# A minibinder interface on the glutaredoxin GrxC

The starting design was a helical minibinder of 77 residues, modelled against the glutaredoxin GrxC. It met the target through its first helix, its third helix and the loop that followed.

Target sequence: MKAVIWTKDNCVFCKQAKSLLESEQIDYEERHIGNGYTREQLLEAVPNARTVPQIFVDEVLVGGFTELKQYLKEKHVN

Starting design: SNVENMSDDKALEVVQYIIQMGLDQGLSDTEIVMRVVRVVMRKKGGKRRLLRKIEDFYKDFAPDVIELIIRILRLLL

The predicted pose of the binder on its target:
């Protein structure tokens, strides 16, 4: 399982989403807007993005932190 | 725990927390706005810098409640 997370500076839910991915032992690539990536590149990947973070798991858009929590909870339905 | 003495970056994080938690809990736009405005107005320095940080973080991505927060803060500051 591999994730991509789009972030920007001063983003509390970006920090929480990365912490959640790490605690779940999910490898992830961070795409930081303002450091190697642009808002325009984010909008190409996620045309309806309203904020950060924006998270993909195994190339499928999950959404932000709230959606990541729900997604992982559903995976753990164990 | 002293909101009045928070750095600008920490205060922005508190604002993000209030907004996200309020939306997740289904609080009214008015209640979310009131809580954010209270945090901004209690900060002892840098209220306009904090407003600019809020604007910059949410630009182009703003839901309607954020635009209301910014409009009210511009009137108060």
């Amino acid at each position: 399982m591999k994730a991509v997370i789009w972030t920007k500076d001063n983003c509390v839910f970006c920090k929480q989403a990365k912490s959640l991915l790490e605690s779940e032992q999910i490898d992830y690539e961070e795409r930081h807007i303002g450091n190697g990536y642009t808002r325009e590149q984010l909008l190409e990947a996620v045309p309806n993005a309203r904020t950060v973070p924006q998270i993909f798991v195994d190339e499928v858009l999950v959404g932000g932190f709230t959606e990541l929590k729900q997604y992982l909870k559903e995976k753990h339905v164990n | 725990s002293n909101v009045e003495n928070m750095s600008d970056d920490k205060a922005l994080e508190v604002v993000q927390y209030i907004i996200q938690m309020g939306l997740d809990q289904g609080l009214s736009d008015t209640e979310i706005v009131m809580r954010v405005v209270r945090v901004v107005m209690r900060k002892k320095g840098g209220k306009r810098r904090l407003l600019r940080k809020i604007e910059d973080f949410y630009k182009d991505f703003a839901p309607d409640v954020i635009e209301l927060i910014i409009r009210i803060l511009r009137l108060l500051l």

On the binder's first helix, E13 lay against target V12 and formed a salt bridge with target K15, while Q16 hydrogen-bonded to the target backbone at N10 and V12. Further along, Q20 rested on target F13 and D24 hydrogen-bonded to target T66. From the third helix, F57 nestled among target K8, N10, C11 and V52. In the loop, D60 paired with target R39, and F61 leaned on target L42, A49, R50 and T51. All structures and effects of sequence changes were inferred from computational predictions, and none was measured.

## The first helix and the loop facing target R39

Round 1 introduced Y17K and D60L, which were predicted to reduce affinity sharply. Binder Y17 had only grazed target F13, whereas D60 had formed a salt bridge with target R39. The variant could not be placed reliably. Leucine cannot pair with arginine, which offers a likely explanation, although the new lysine may have contributed.

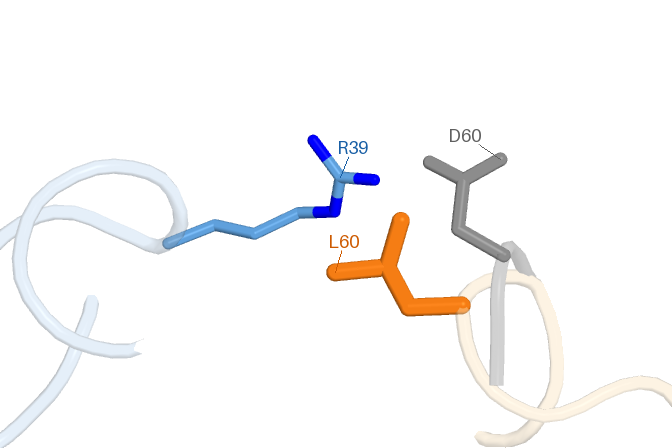
D60L beside target R39, overlaid on the earlier design's pose, with the old side chain gray, the new one orange and the target blue. These views use one predicted model apiece and draw its polar contacts as dashes; a bond that most other predictions lack is treated as absent in the text.

Round 2 combined Y17L and Q20H, giving a worse predicted binder. Both original residues had touched target F13, Q20 more firmly. No dependable arrangement emerged, but shortening the tyrosine and replacing a flexible amide with a ring may have spoiled the fit around that phenylalanine.

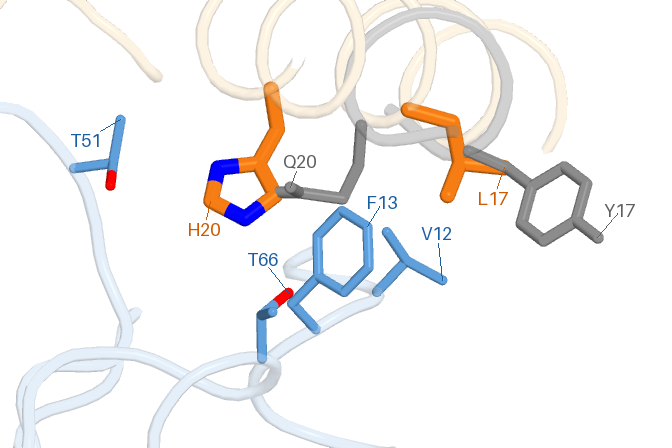
Q20H and Y17L with target V12, F13, T51 and T66.

With F57I, D60E and A62V in round 3, engagement was expected to be severely impaired. The binder gave up the aromatic ring beside target C11 and V52, lengthened the acid facing target R39, and added bulk where A62 had brushed target R50. Its position became uncertain, so retaining the negative charge was evidently not enough.

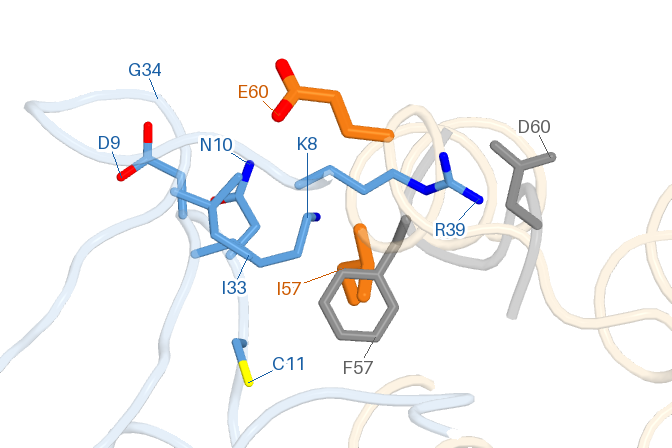
F57I and D60E near target K8, N10, C11, I33 and R39.

In round 4, D9G, Q16H and D60N seemed to hurt modelled binding badly. Binder D9 had no stable partner, but Q16 had bonded to the target backbone and D60 to target R39. The model found no convincing placement. Histidine may not reproduce glutamine's geometry, asparagine lacks the charge, and glycine can loosen a helix.

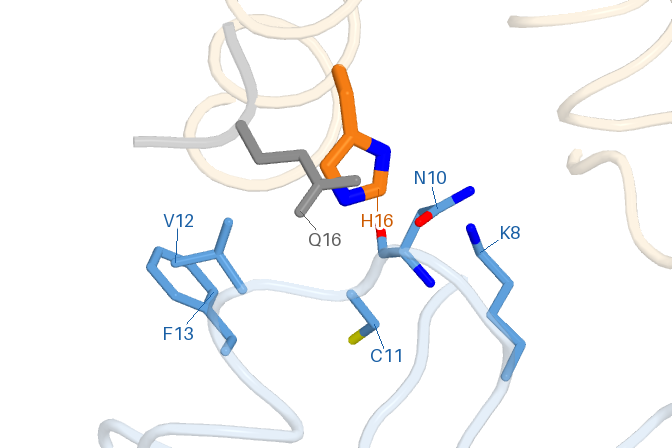
Q16H with target K8, N10, C11, V12 and F13.

The E13Y and F61Y changes of round 5 were computed to be strongly affinity-reducing. The first removed the binder's charge partner for target K15, and the second added a hydroxyl to the ring lying against target L42 and A49. Burying that polar group could be costly, although the complex was too uncertain to show this.

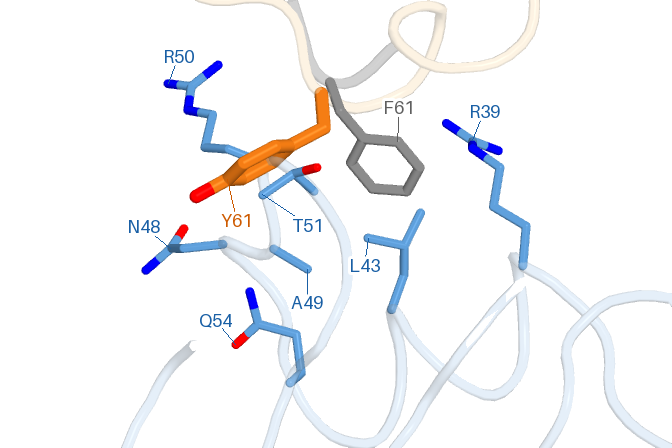
F61Y overlaid on the earlier pose, near target R39, A49, R50 and T51.

Round 6 brought E13R, Y17K and F57L, making a far worse predicted binder. Positive charges replaced the acid paired with target K15 and the tyrosine near target F13, while leucine offered less surface toward target V52. Repulsion and poorer packing were both plausible, but no reliable structure distinguished them. The starting design remained the running best.

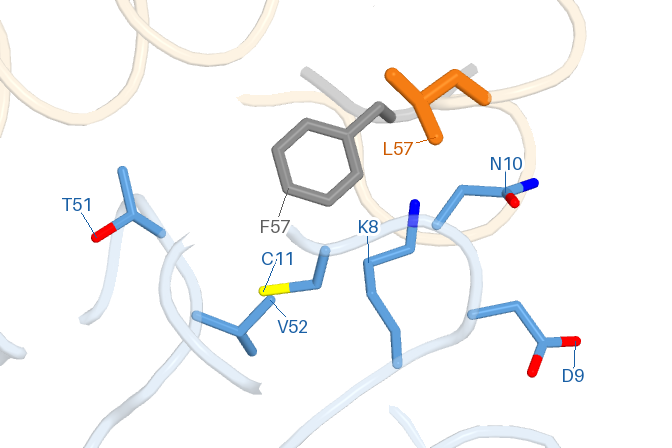
F57L among target K8, N10, C11, T51 and V52.

## The periphery and the target backbone around V12

Once the binder took on L27K and L77Q in round 7, its engagement was expected to be greatly enhanced. Neither loop position contacted the target steadily, before or after. Elsewhere, binder Y17 gained contact with target V12 and a hydrogen bond to the target's Q16, and binder D29 formed a salt bridge with target R50. Replacing the leucines with polar residues may have adjusted the binder's fold or seating indirectly. Both changes were carried forward.

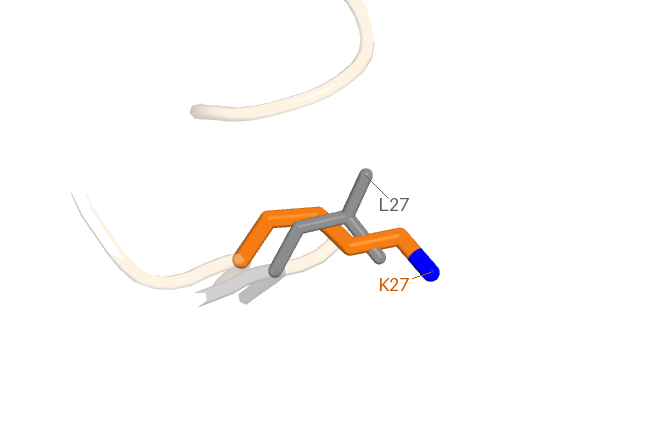
L27K with the old binder overlaid on the new pose and no target residue close enough to draw.

In round 8, Q16I and D60E appeared very damaging to predicted binding. Isoleucine cannot make the side-chain hydrogen bonds that binder Q16 had offered the backbone of target N10 and V12, and glutamate may have misplaced the charge facing target R39. The variant had no well-defined position and was dropped.

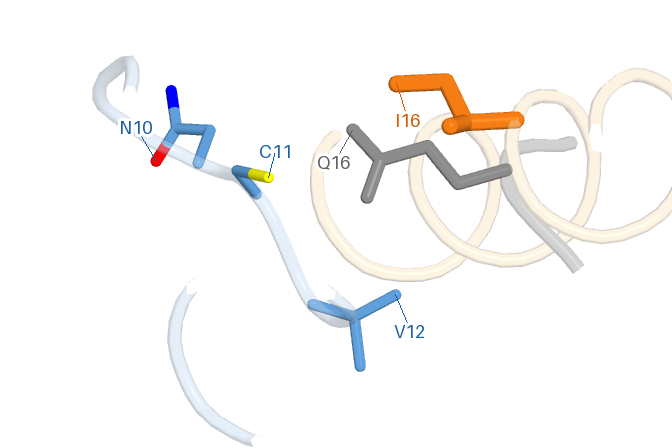
Q16I overlaid on the earlier pose, beside target N10, C11 and V12.

## The surface around target T51 and V52

Round 9 tested L23V and F61M, which were predicted to lower affinity. Binder position 23 lost its faint contact with target R50 and T51. M61 kept the phenylalanine's contacts with target K8, R50, T51 and V52, but exchanged I33 and L42 for R39. On the first helix, Y17 lost its hold on target V12 and Q16, and D24 no longer rested against target T66. The pair was not retained.

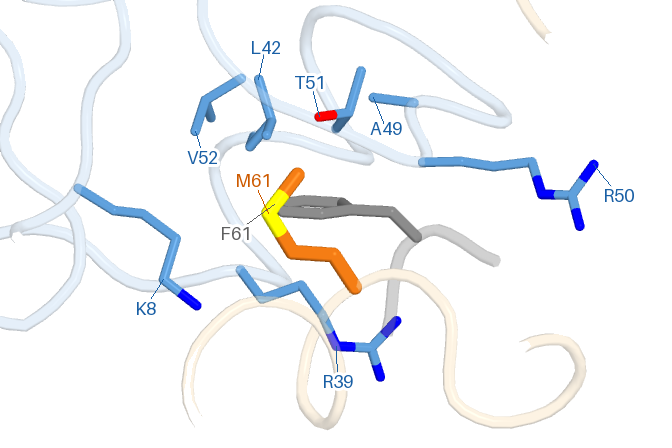
F61M with target K8, R39, L42, R50, T51 and V52.

Round 10 paired K43R with F61M, yielding a better predicted binder and a new running best. Binder position 43 stayed off the interface, while M61 lay against target L42, R50, T51 and V52. The contacts alone did not explain the gain. Because methionine had also appeared in round 9, the difference lay in its companions: L23V may have hurt, K43R may have helped, or both.

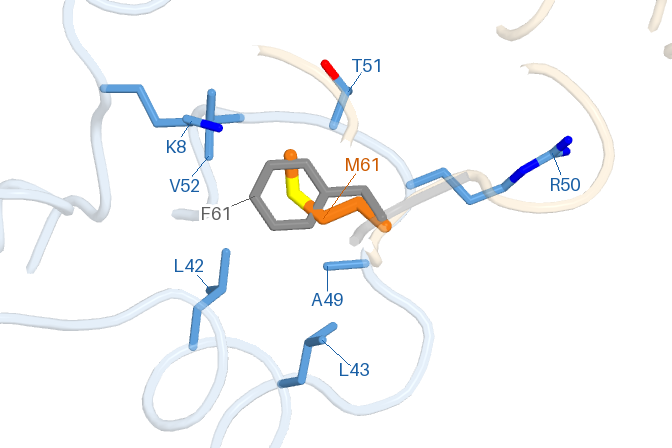
F61M beside target K8, L42, R50, T51 and V52.

With the reversions R43K, M61F and Q77L in round 11, engagement was expected to be greatly impaired. Binder positions 43 and 77 still lacked steady partners. The restored F61 touched target L42, R50 and T51 but missed V52, while binder D24 lost its packing against target T66 and D29 its bridge to target R50. The rigid ring may have seated less well than methionine, although its effect was not isolated.

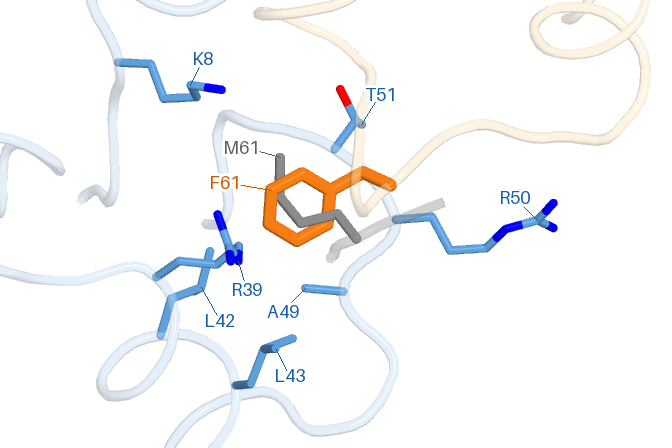
M61F with target K8, R39, L42, R50 and T51.

In round 12, F57W and Y58E seemed to weaken modelled binding severely. Binder F57 had fitted against target K8, C11 and V52, with a backbone hydrogen bond to K8, and Y58 had skimmed target R50 and T51. No trustworthy complex resulted. Tryptophan may have been too large, or glutamate may have unsettled the third helix.

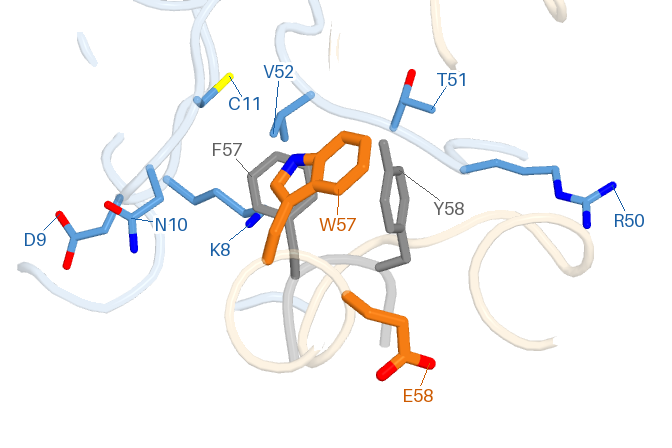
F57W and Y58E near target K8, C11, R50, T51 and V52.

The Q16M and Y58L changes of round 13 were computed to reduce affinity greatly. Methionine resembles glutamine in length but lacks the amide that had bonded to target N10 and V12. As in rounds 4 and 8, replacing binder Q16 accompanied an unresolved placement, though losing the ring of Y58 could also have mattered.

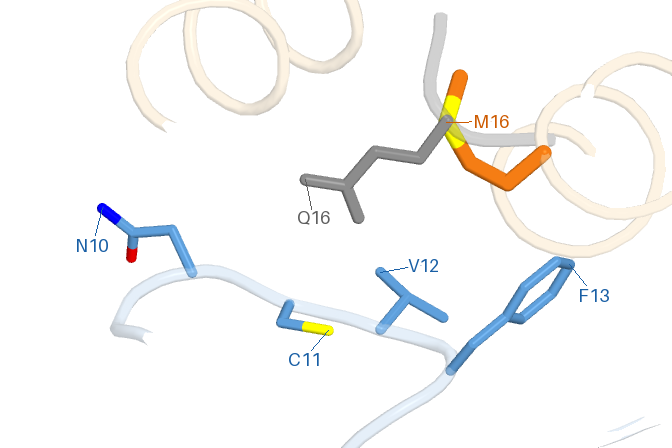
Q16M beside target N10, C11, V12 and F13.

Round 14 applied M61F and Q77L, producing a far worse predicted binder. Binder F61 traded target V52 for A49, and L77 had no stable partner. Although E13 regained its bridge to target K15, the binder lost the D29 bridge to target R50 and the D56 backbone bond to target K8. Keeping R43 thus did not rescue these reversions, suggesting that M61, Q77 or both mattered. The round 10 design remained the running best.

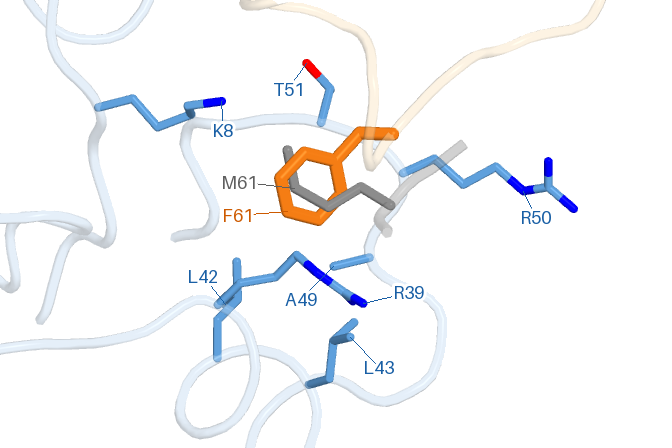
M61F among target L42, A49, R50 and T51.

## The supporting helices and the contact face

When the binder acquired T30D, I69V and I70R in round 15, its engagement was expected to be enhanced. These positions, on the second and fourth helices, had no lasting target contact in either form. Elsewhere, binder Q20 gained a hydrogen bond to target T51, M21 reached target F13, and F57 reached target N10. In exchange, D24 lost packing against target T66, and D29 and M61 released target R50. This suggested an indirect reseating, and all three changes entered the running best.

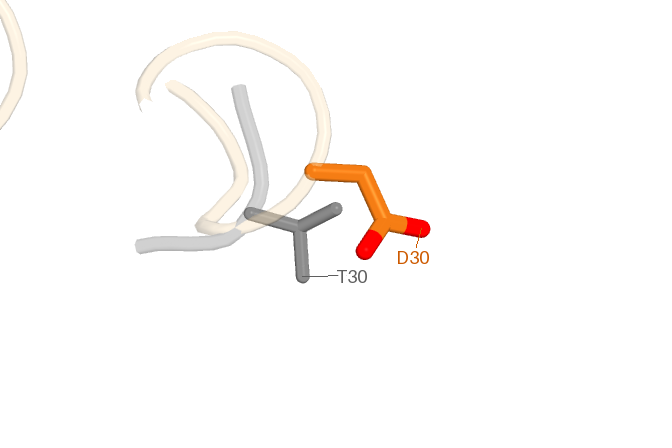
T30D with the old binder overlaid on the new pose and no target residue within drawing range.

In round 16, Q20M, L23Y and M61V appeared to harm predicted binding greatly. Binder M20 still touched target F13 but lost the hydrogen bond to target T51, and Y23 found no steady partner. The short V61 retained target T51 while losing K8, V52 and the backbone bond to R39. Contacts from binder M21, D56 and V65 also disappeared, consistent with a broad loosening.

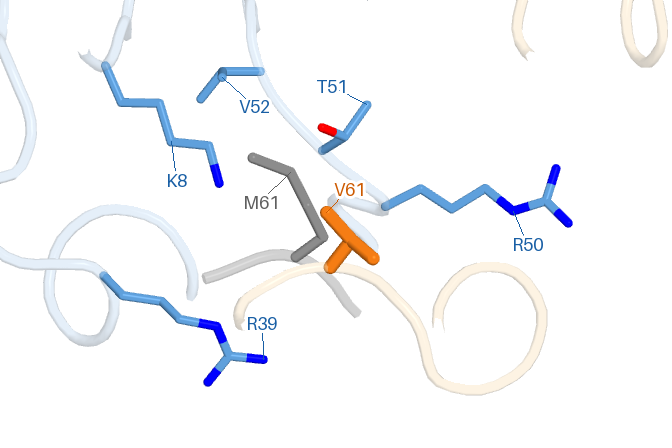
M61V with target K8, R39, R50, T51 and V52.

Round 17 introduced L12M and F57W, which were predicted to be strongly affinity-reducing. Binder L12 had scarcely reached target N10, whereas F57 had sat among target K8, N10, C11 and V52. As in round 12, the tryptophan variant could not be positioned with confidence, suggesting limited room, although F57W was never tested alone.

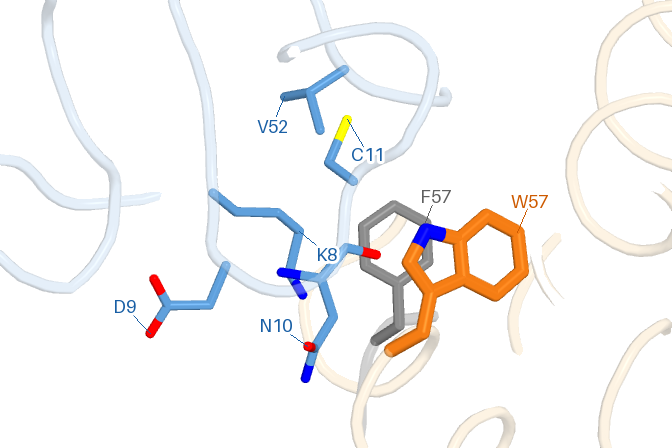
F57W among target K8, D9, N10, C11 and V52.

Round 18 combined D9N and K10E, with essentially no change in predicted binding. Neither binder position engaged the target steadily before or after, which probably explains why the altered charges were tolerated. The running best was left unchanged.

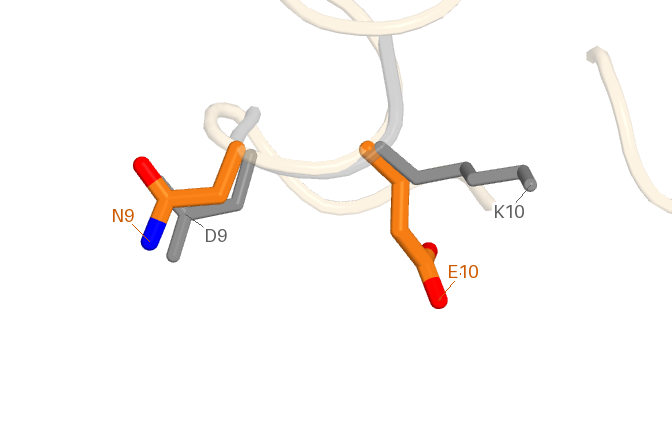
D9N and K10E, with no target residue near enough to draw.

## The interface as a whole

The best design overall came from round 15 and carried L27K, T30D, K43R, F61M, I69V, I70R and L77Q. Its interface was modelled confidently, and its predicted binding was far better than that of the start.

Final design: SNVENMSDDKALEVVQYIIQMGLDQGKSDDEIVMRVVRVVMRRKGGKRRLLRKIEDFYKDMAPDVIELVRRILRLLQ

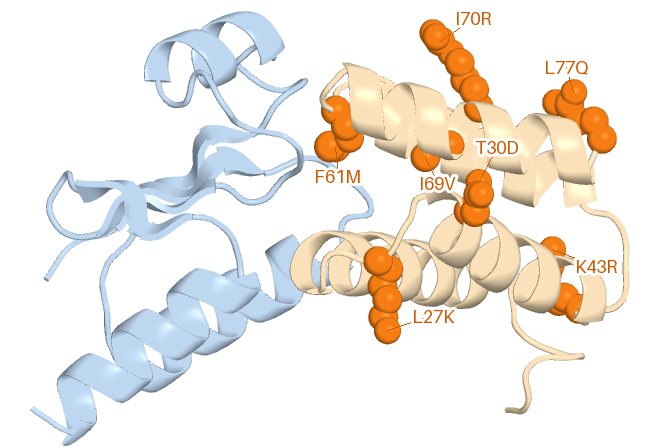
The final complex, with the target pale blue, the binder pale orange and side chains differing from the start as orange spheres.

The predictions favored a first helix spanning target V12 and F13. It presented an acid at binder position 13 for target K15, glutamine at 16 for the target backbone, and glutamine at 20 for target T51, with Y17 and M21 against the target's phenylalanine and D24 bonded to target T66. Across the interface, they favored phenylalanine at binder position 57, aspartate at 60 near target K8 and R39, and, in the later designs, a flexible methionine at 61 reaching target T51 and V52. Binder A62 and D64 engaged target R50.

Combinations were disfavored when they removed the amide at binder position 16 or 20, resized F57, replaced E13, Y17, Y58 or D60, or put valine or tyrosine at 61. Every predicted gain included changes away from the contact face, notably polar replacements for leucine or isoleucine. Because changes always came in groups, these preferences remain inferences, but they favor conserving the central contacts while varying the surrounding scaffold.